Engineer: The target is a protein of unassigned function from Methylobacterium oryzae, possibly just one domain of it: MPAKLYRFHCTDGRELVTDLQGRTCHSAVPVRRHADRVALALMEAADHTVWARWQVEVYDPKGKRVLIRPFLEVDVDAQAVREMITALKTTGYHEGHAHGQDPSNSRPRPSQWHTPIN

The starting design is a 67-residue minibinder: SLNVSPAEIRRIARRISGAEEEASPSMVRLVALAVRLLRLGFSAKVVRGGDEEVTSSEVARAIREEA

Co-folded model of the target and the binder:
Amino acid sequence: MPAKLYRFHCTDGRELVTDLQGRTCHSAVPVRRHADRVALALMEAADHTVWARWQVEVYDPKGKRVLIRPFLEVDVDAQAVREMITALKTTGYHEGHAHGQDPSNSRPRPSQWHTPIN
Amino acid sequence: SLNVSPAEIRRIARRISGAEEEASPSMVRLVALAVRLLRLGFSAKVVRGGDEEVTSSEVARAIREEA
């Protein structure tokens, strides 16, 4: 499939970070992955309260907005992944083949922001 | 790599904004954001309310001149 150049702007409605370079992506998966990477990178060293209203807005080459990723949603998703990794390291892990069918009764993560992306 | 101290950020902000004594706190913040963007390899323009703006290219040039 032909790749497209996407622009990854970030804003809180008052300040705007305009992506002057863009990134070429072949499908929706790397688009979302890069949007999330941008959000996490900007939040990394800064006070979390500064980012509460921020989001990544992704535009295709025709200027259509194809994805919005609120920074707080990205942060929640990243935290959930880190917690899952930590749980795997601290629970049920045994030498050799880690066959720990952990009988989790946990409900699926209640995230209204996890939507498939085209 | 871009190791830019807080004092360098303030000096760069003063130079870019043309301030006589100190750059505004908002301009210092915009320059700090631009430095972070440069470390990530992003070419970007940072704008606040239409009043203040700085590009990562301007900041990159200013960092080189500080050295």

What does the site look like?

Analyst: The target offers a strand, Leu16 to Asp19, beside a helix carrying Val38, Ala41 and Leu42. The binder's first strand pairs with that strand through backbone hydrogen bonds, while its second helix and the following loop cover the target's helix and reach Trp51. All structures and outcomes here are computed, and none has been checked by experiment.

Engineer: What does Arg48Glu do in the opening round?

Analyst: It is expected to reduce affinity. Binder Arg48, on the strand, forms a salt bridge with target Glu15 but also lies near the like-charged Arg14. Glutamate may simply trade one repulsion for another, and the variant has no reliable pose.

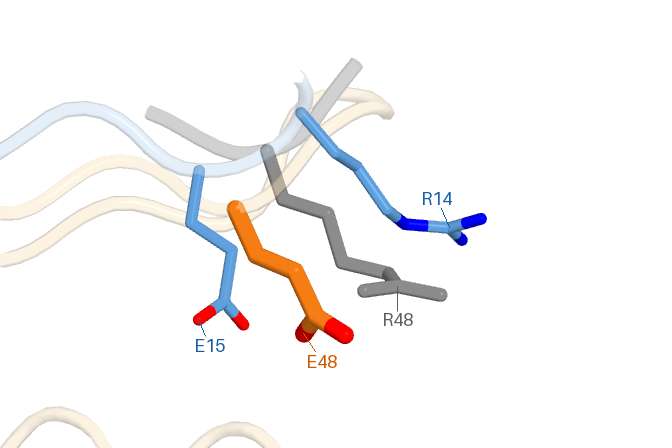
Arg48Glu beside target Arg14 and Glu15, with the old side chain gray, the new one orange and target residues blue. Each close-up shows one of several predicted models, with close polar atoms joined by dashes; the text counts only contacts that most of the models share.

Engineer: And Arg48Asn?

Analyst: Predicted binding is stronger, and this becomes the incumbent. Asparagine gives up the salt bridge and only grazes target Arg14 and Glu15. A neutral side chain plausibly suits a spot where opposite charges sit together.

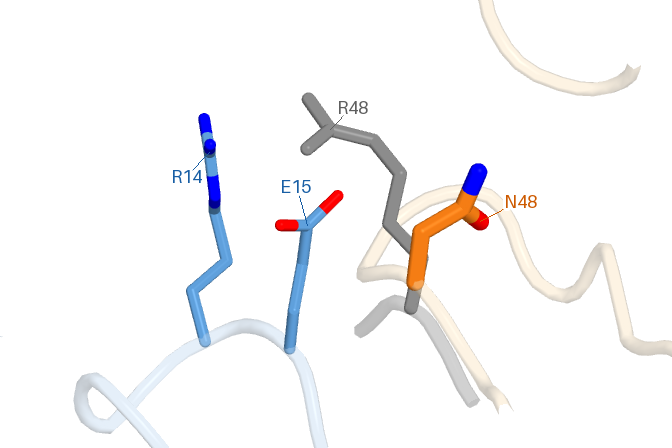
Arg48Asn with target Arg14 and Glu15.

Engineer: How does Arg36Tyr with Phe42Leu compare?

Analyst: It underperforms badly in silico. In the incumbent, helical Arg36 hydrogen-bonds to the backbone of target Leu42, and the loop's Phe42 rests against target Asp19 and Val38. The variant cannot be placed with confidence, and either mutation could be responsible.

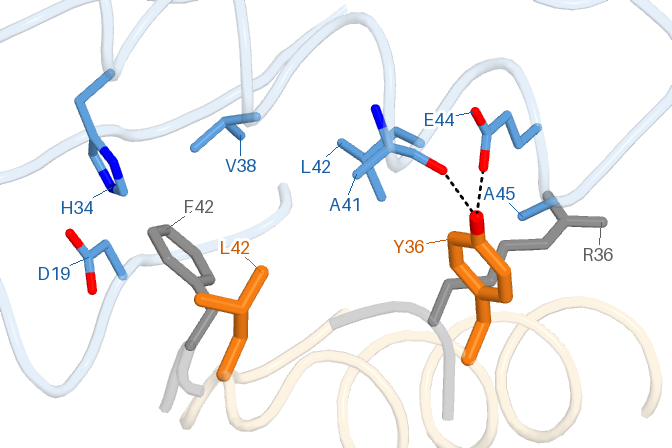
Arg36Tyr and Phe42Leu, with target residues including Asp19, Val38 and Leu42.

Engineer: What about Arg36Ile with Ala44Glu?

Analyst: Predicted binding is far weaker, with no dependable pose. Isoleucine cannot make arginine's side-chain hydrogen bond, and glutamate adds charge where the loop's Ala44 just brushes target Val17, Thr18 and Leu20. Their effects cannot be separated.

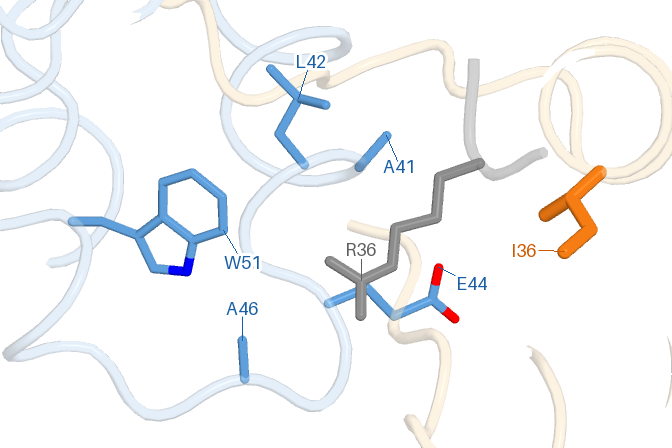
Arg36Ile laid onto the earlier design's pose, near target Ala41, Leu42 and Glu44.

Engineer: What happens with Phe42Leu alone?

Analyst: It is computed to be highly unfavorable, so this mutation suffices for a large loss. No convincing pose emerges. Leucine is still hydrophobic, which suggests that the surface at target Asp19 and Val38 needs the ring's size or flat shape.

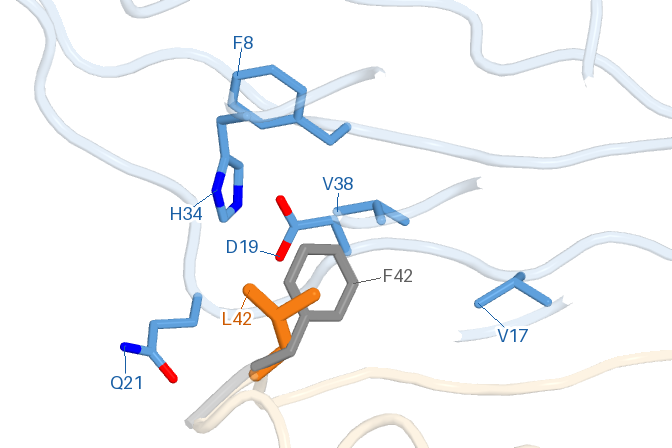
Phe42Leu, with target residues including Val17, Asp19 and Val38.

Engineer: And Leu37Tyr together with Val46Met?

Analyst: The pair is expected to reduce affinity. Binder Leu37, on the helix, contacts target Val17 and Leu42, and binder Val46 meets Val17 from the strand. Larger side chains may crowd this nonpolar patch, though the pose is too uncertain to tell.

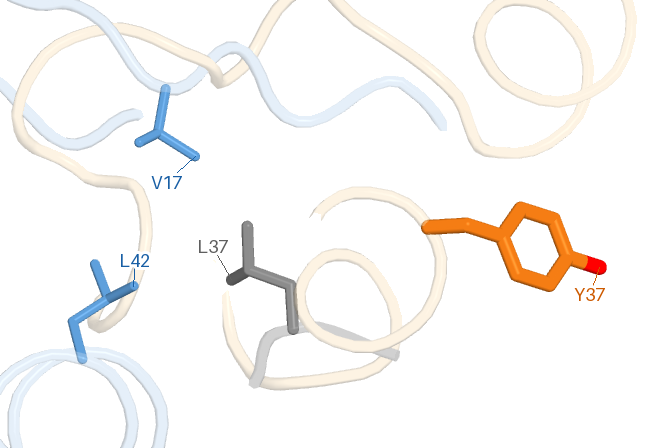
Leu37Tyr laid onto the earlier design's pose, with target Val17 and Leu42.

Engineer: How does Leu33Asn with Phe42Tyr fare?

Analyst: It underperforms in silico. Binder position 33, on the helix, trades target Trp51 for Leu42. Tyr42 keeps the ring's contacts, adds target Val17 and Phe8, and hydrogen-bonds to the Phe8 backbone. However, binder Arg36 loses its hydrogen bond and Leu37 leaves target Val17, which may outweigh those gains.

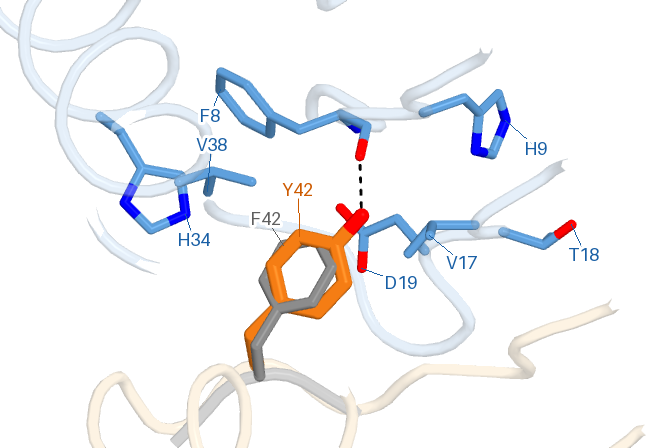
Phe42Tyr, with target residues including Phe8, Val17, Asp19 and Val38.

Engineer: What comes of Leu33Val with Asn48Lys?

Analyst: Predicted binding is much weaker, and the placement is unreliable. Valine is shorter than the leucine that reaches target Trp51 and less suited to a helix, while lysine puts positive charge back near target Arg14. Both could contribute.

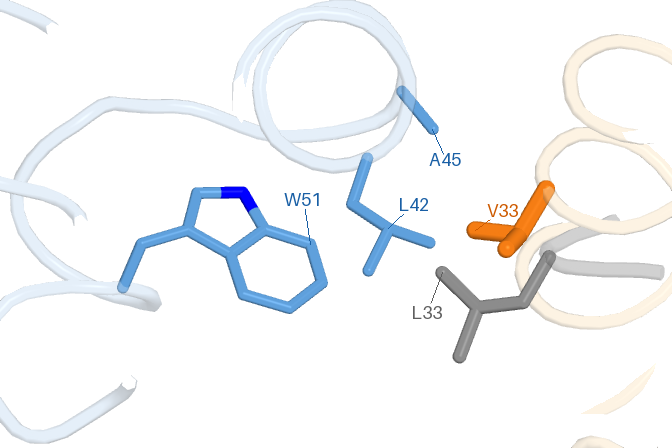
Leu33Val with target Leu42, Ala45 and Trp51.

Engineer: And Ala44Leu with Lys45Glu?

Analyst: That is expected to reduce affinity sharply. Binder Lys45 pairs its backbone with target Thr18 and leans on Leu20. Reversing its charge while enlarging its neighbor might disturb the strand pairing, but there is no trustworthy pose to confirm it.

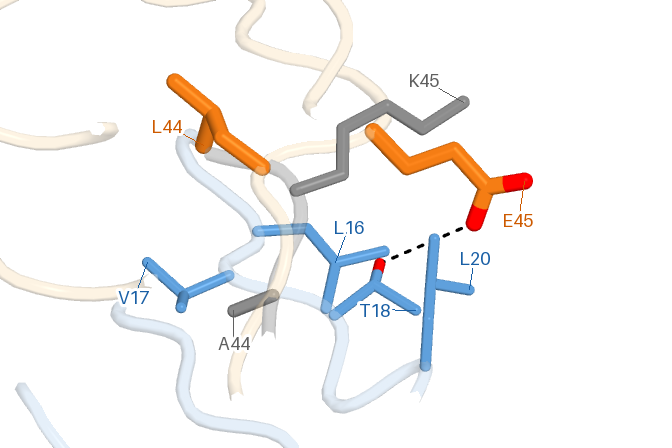
Lys45Glu and Ala44Leu with target Leu16, Val17, Thr18 and Leu20.

Engineer: What does Phe42His do?

Analyst: It is computed to be unfavorable. Histidine stays against target Asp19 but loses Val38, and binder Arg36 drops its hydrogen bond. A smaller, more polar ring seems a poorer cover for the valine.

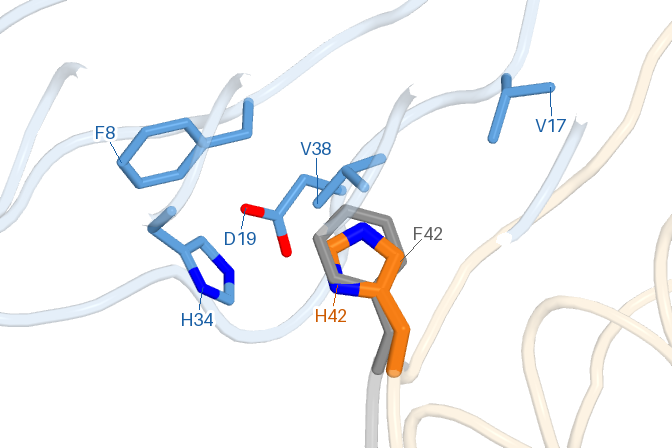
Phe42His, with target residues including Asp19, His34 and Val38.

Engineer: How about Ser43Phe, next along the loop?

Analyst: It underperforms by a wide margin in silico. Binder Ser43 makes a backbone hydrogen bond with target Leu20. Phenylalanine could in principle do likewise, so its bulk may be the problem, although the modelled pose is too doubtful to show this.

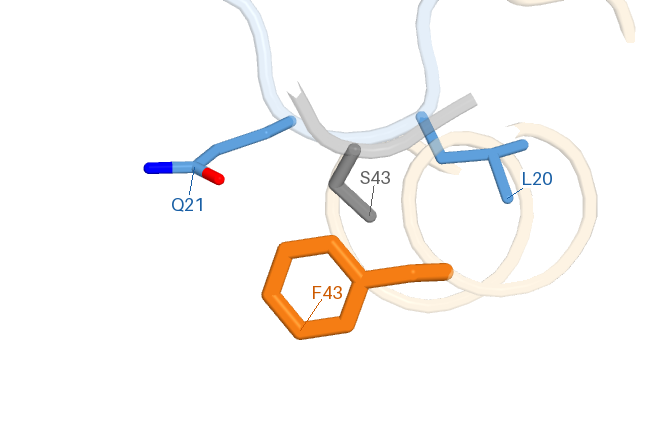
Ser43Phe laid onto the earlier design's pose, with target Leu20 and Gln21.

Engineer: And Asn48Lys by itself?

Analyst: Predicted binding is weaker. Lys48 gains a backbone bond to target Leu16, binder Arg36 reaches target Ala45, and Phe42 moves from target Asp19 toward Arg37 and Ala41. But binder Ser43 and Lys45 lose their backbone bonds to target Leu20 and Thr18. Charge at position 48 again appears unhelpful.

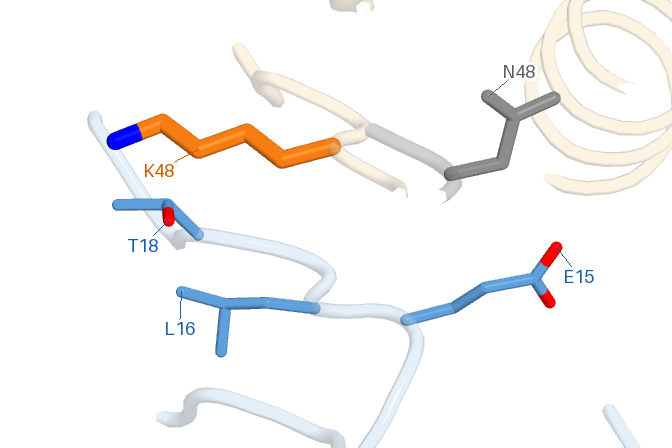
Asn48Lys with target Glu15, Leu16 and Thr18.

Engineer: What about Leu37Met with Lys45Tyr?

Analyst: The combination is computed to be unfavorable, which the contacts do not explain. Met37 still meets target Val17 and Leu42. Tyr45 keeps the backbone bond and the Leu20 contact while also lying against target Thr18, and binder Val47 gains target Leu16.

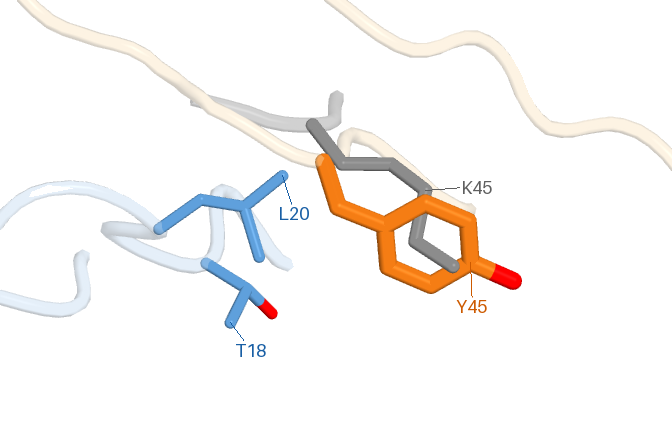
Lys45Tyr with target Thr18 and Leu20.

Engineer: How does Leu33Arg with Lys45Gln come out?

Analyst: It is expected to enhance affinity greatly, and both mutations enter the incumbent. Arg33 leaves target Trp51 to form a salt bridge with Glu15, hydrogen-bond to Thr49 and lie along Leu42 and Trp54. Arginine's long stem and charged tip suit such a mixed surface. Gln45 keeps lysine's contacts.

Elsewhere, binder Arg36 exchanges its hydrogen bond for a salt bridge with target Glu44, Arg29 loses its bridge to target Glu15, and Leu37 leaves target Val17. The new contacts point toward Arg33, but neither mutation is tested alone.

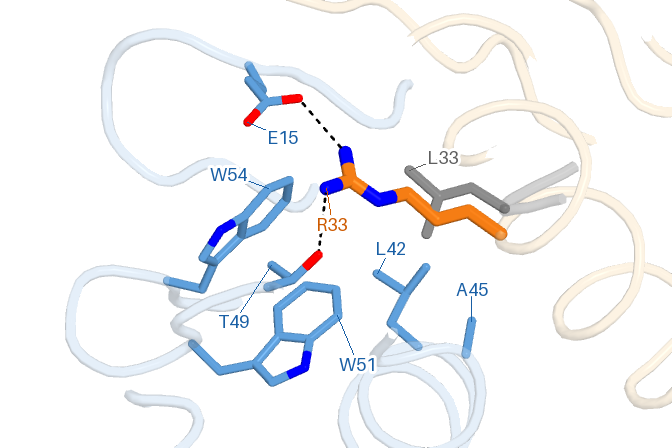
Leu33Arg, with target residues including Glu15, Leu42, Thr49 and Trp54.

Engineer: And Leu40Ala with Ala44Asn?

Analyst: This pair outperforms the incumbent in silico and replaces it. On the binder's helix, position 40 gives up leucine's packing against target Arg37, Val38 and Ala41, and its backbone hydrogen-bonds to that arginine. Asn44 nestles against target Leu20 and Gln21 and bonds to both backbones, taking over the Leu20 bond from binder Ser43.

Binder Phe42 shifts from target Phe8 and Asp19 toward His34 and Arg37, and Arg29 regains target Glu15. The smaller alanine may let the loop resettle, but the credit belongs to the pair.

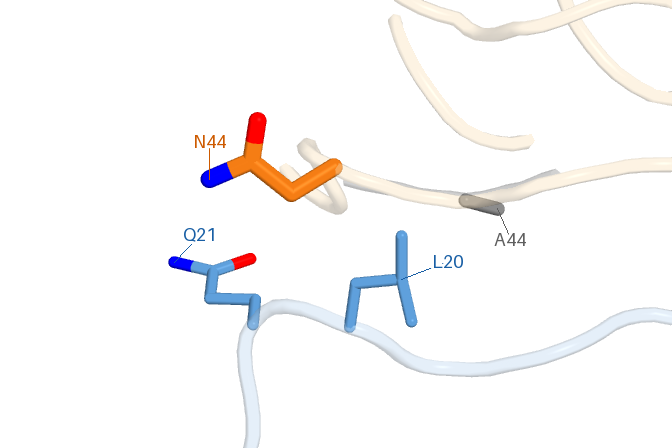
Ala44Asn with target Leu20 and Gln21, the old binder laid onto the new pose.

Engineer: What does Asn48Gln do?

Analyst: Predicted binding is about the same, so Asn48 stays. By now its backbone bonds to target Leu16. Glutamine keeps that bond and adds packing there, while binder Val47 gains target Val17. Either neutral amide seems to serve.

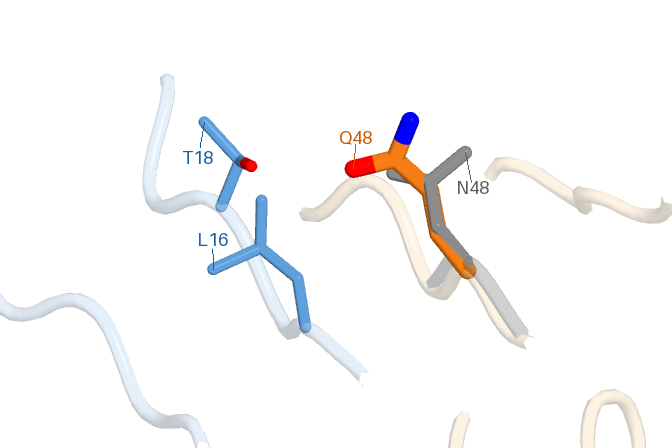
Asn48Gln with target Leu16 and Thr18.

Engineer: And Arg33Tyr with Phe42His?

Analyst: That is computed to be strongly unfavorable, leaving no credible pose. Tyrosine cannot reproduce the salt bridges Arg33 now makes with target Glu15 and Asp47. Histidine, already unfavorable in an earlier round, replaces a ring set against target His34, Arg37, Val38 and Ala41. Both may hurt.

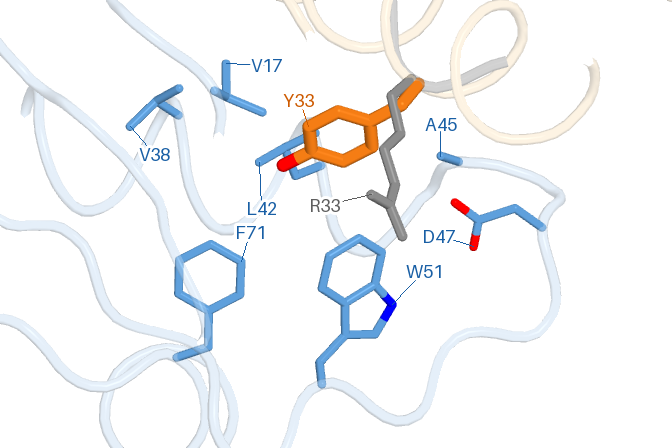
Arg33Tyr laid onto the earlier design's pose, with target residues including Leu42, Asp47 and Trp51.

Engineer: What about Gly49Ala?

Analyst: Expected affinity is essentially unchanged, and the incumbent keeps glycine. The added methyl turns this strand residue's faint contact with target Glu15 into a closer one, to no evident benefit.

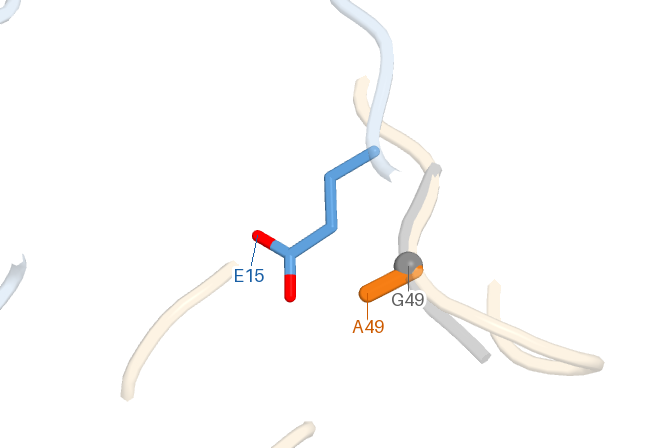
Gly49Ala with target Glu15.

Engineer: Which design is best overall?

Analyst: The one carrying Leu33Arg, Leu40Ala, Ala44Asn, Lys45Gln and Arg48Asn. Its predicted binding is far stronger than the starting design's, and its interface is modelled with confidence: SLNVSPAEIRRIARRISGAEEEASPSMVRLVARAVRLLRAGFSNQVVNGGDEEVTSSEVARAIREEA

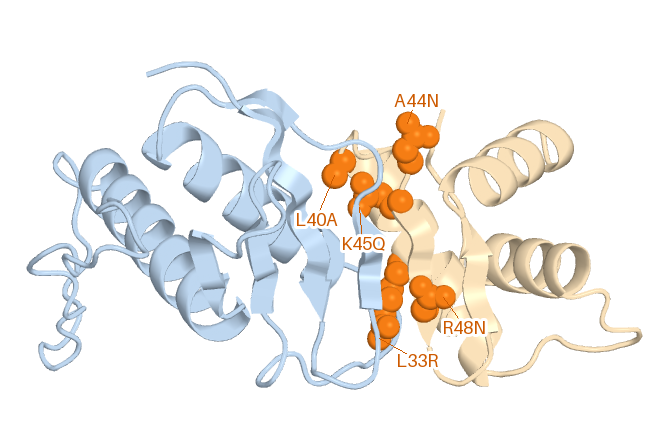
The whole final complex, with the target pale blue, the binder pale orange and side chains that differ from the start as orange spheres.

Engineer: So what does this target want from a binder?

Analyst: The predictions favor strand pairing backed by a helix and a loop. Binder Asn44, Val46 and Asn48 make backbone bonds to target Leu20 and Gln21, Thr18, and Leu16 respectively, each one binder position further along than at the start. Binder Ser43 and Gln45 add hydrogen bonds to target Gln21 and Asp19. Position 48 does best with a neutral amide.

On the helix, they favor arginine at binder positions 29 and 33, facing target Glu15 and Asp47, with Arg36 and Leu37 retained against target Ala45 and Leu42. In the loop, they favor phenylalanine at 42 over target Val38, with Asn44 accompanied by a small Ala40.

They disfavor charge at binder position 48, leucine or histidine at 42, and phenylalanine at 43. Replacing binder Arg36 or Leu37 also looks risky, though that evidence comes only from paired mutations.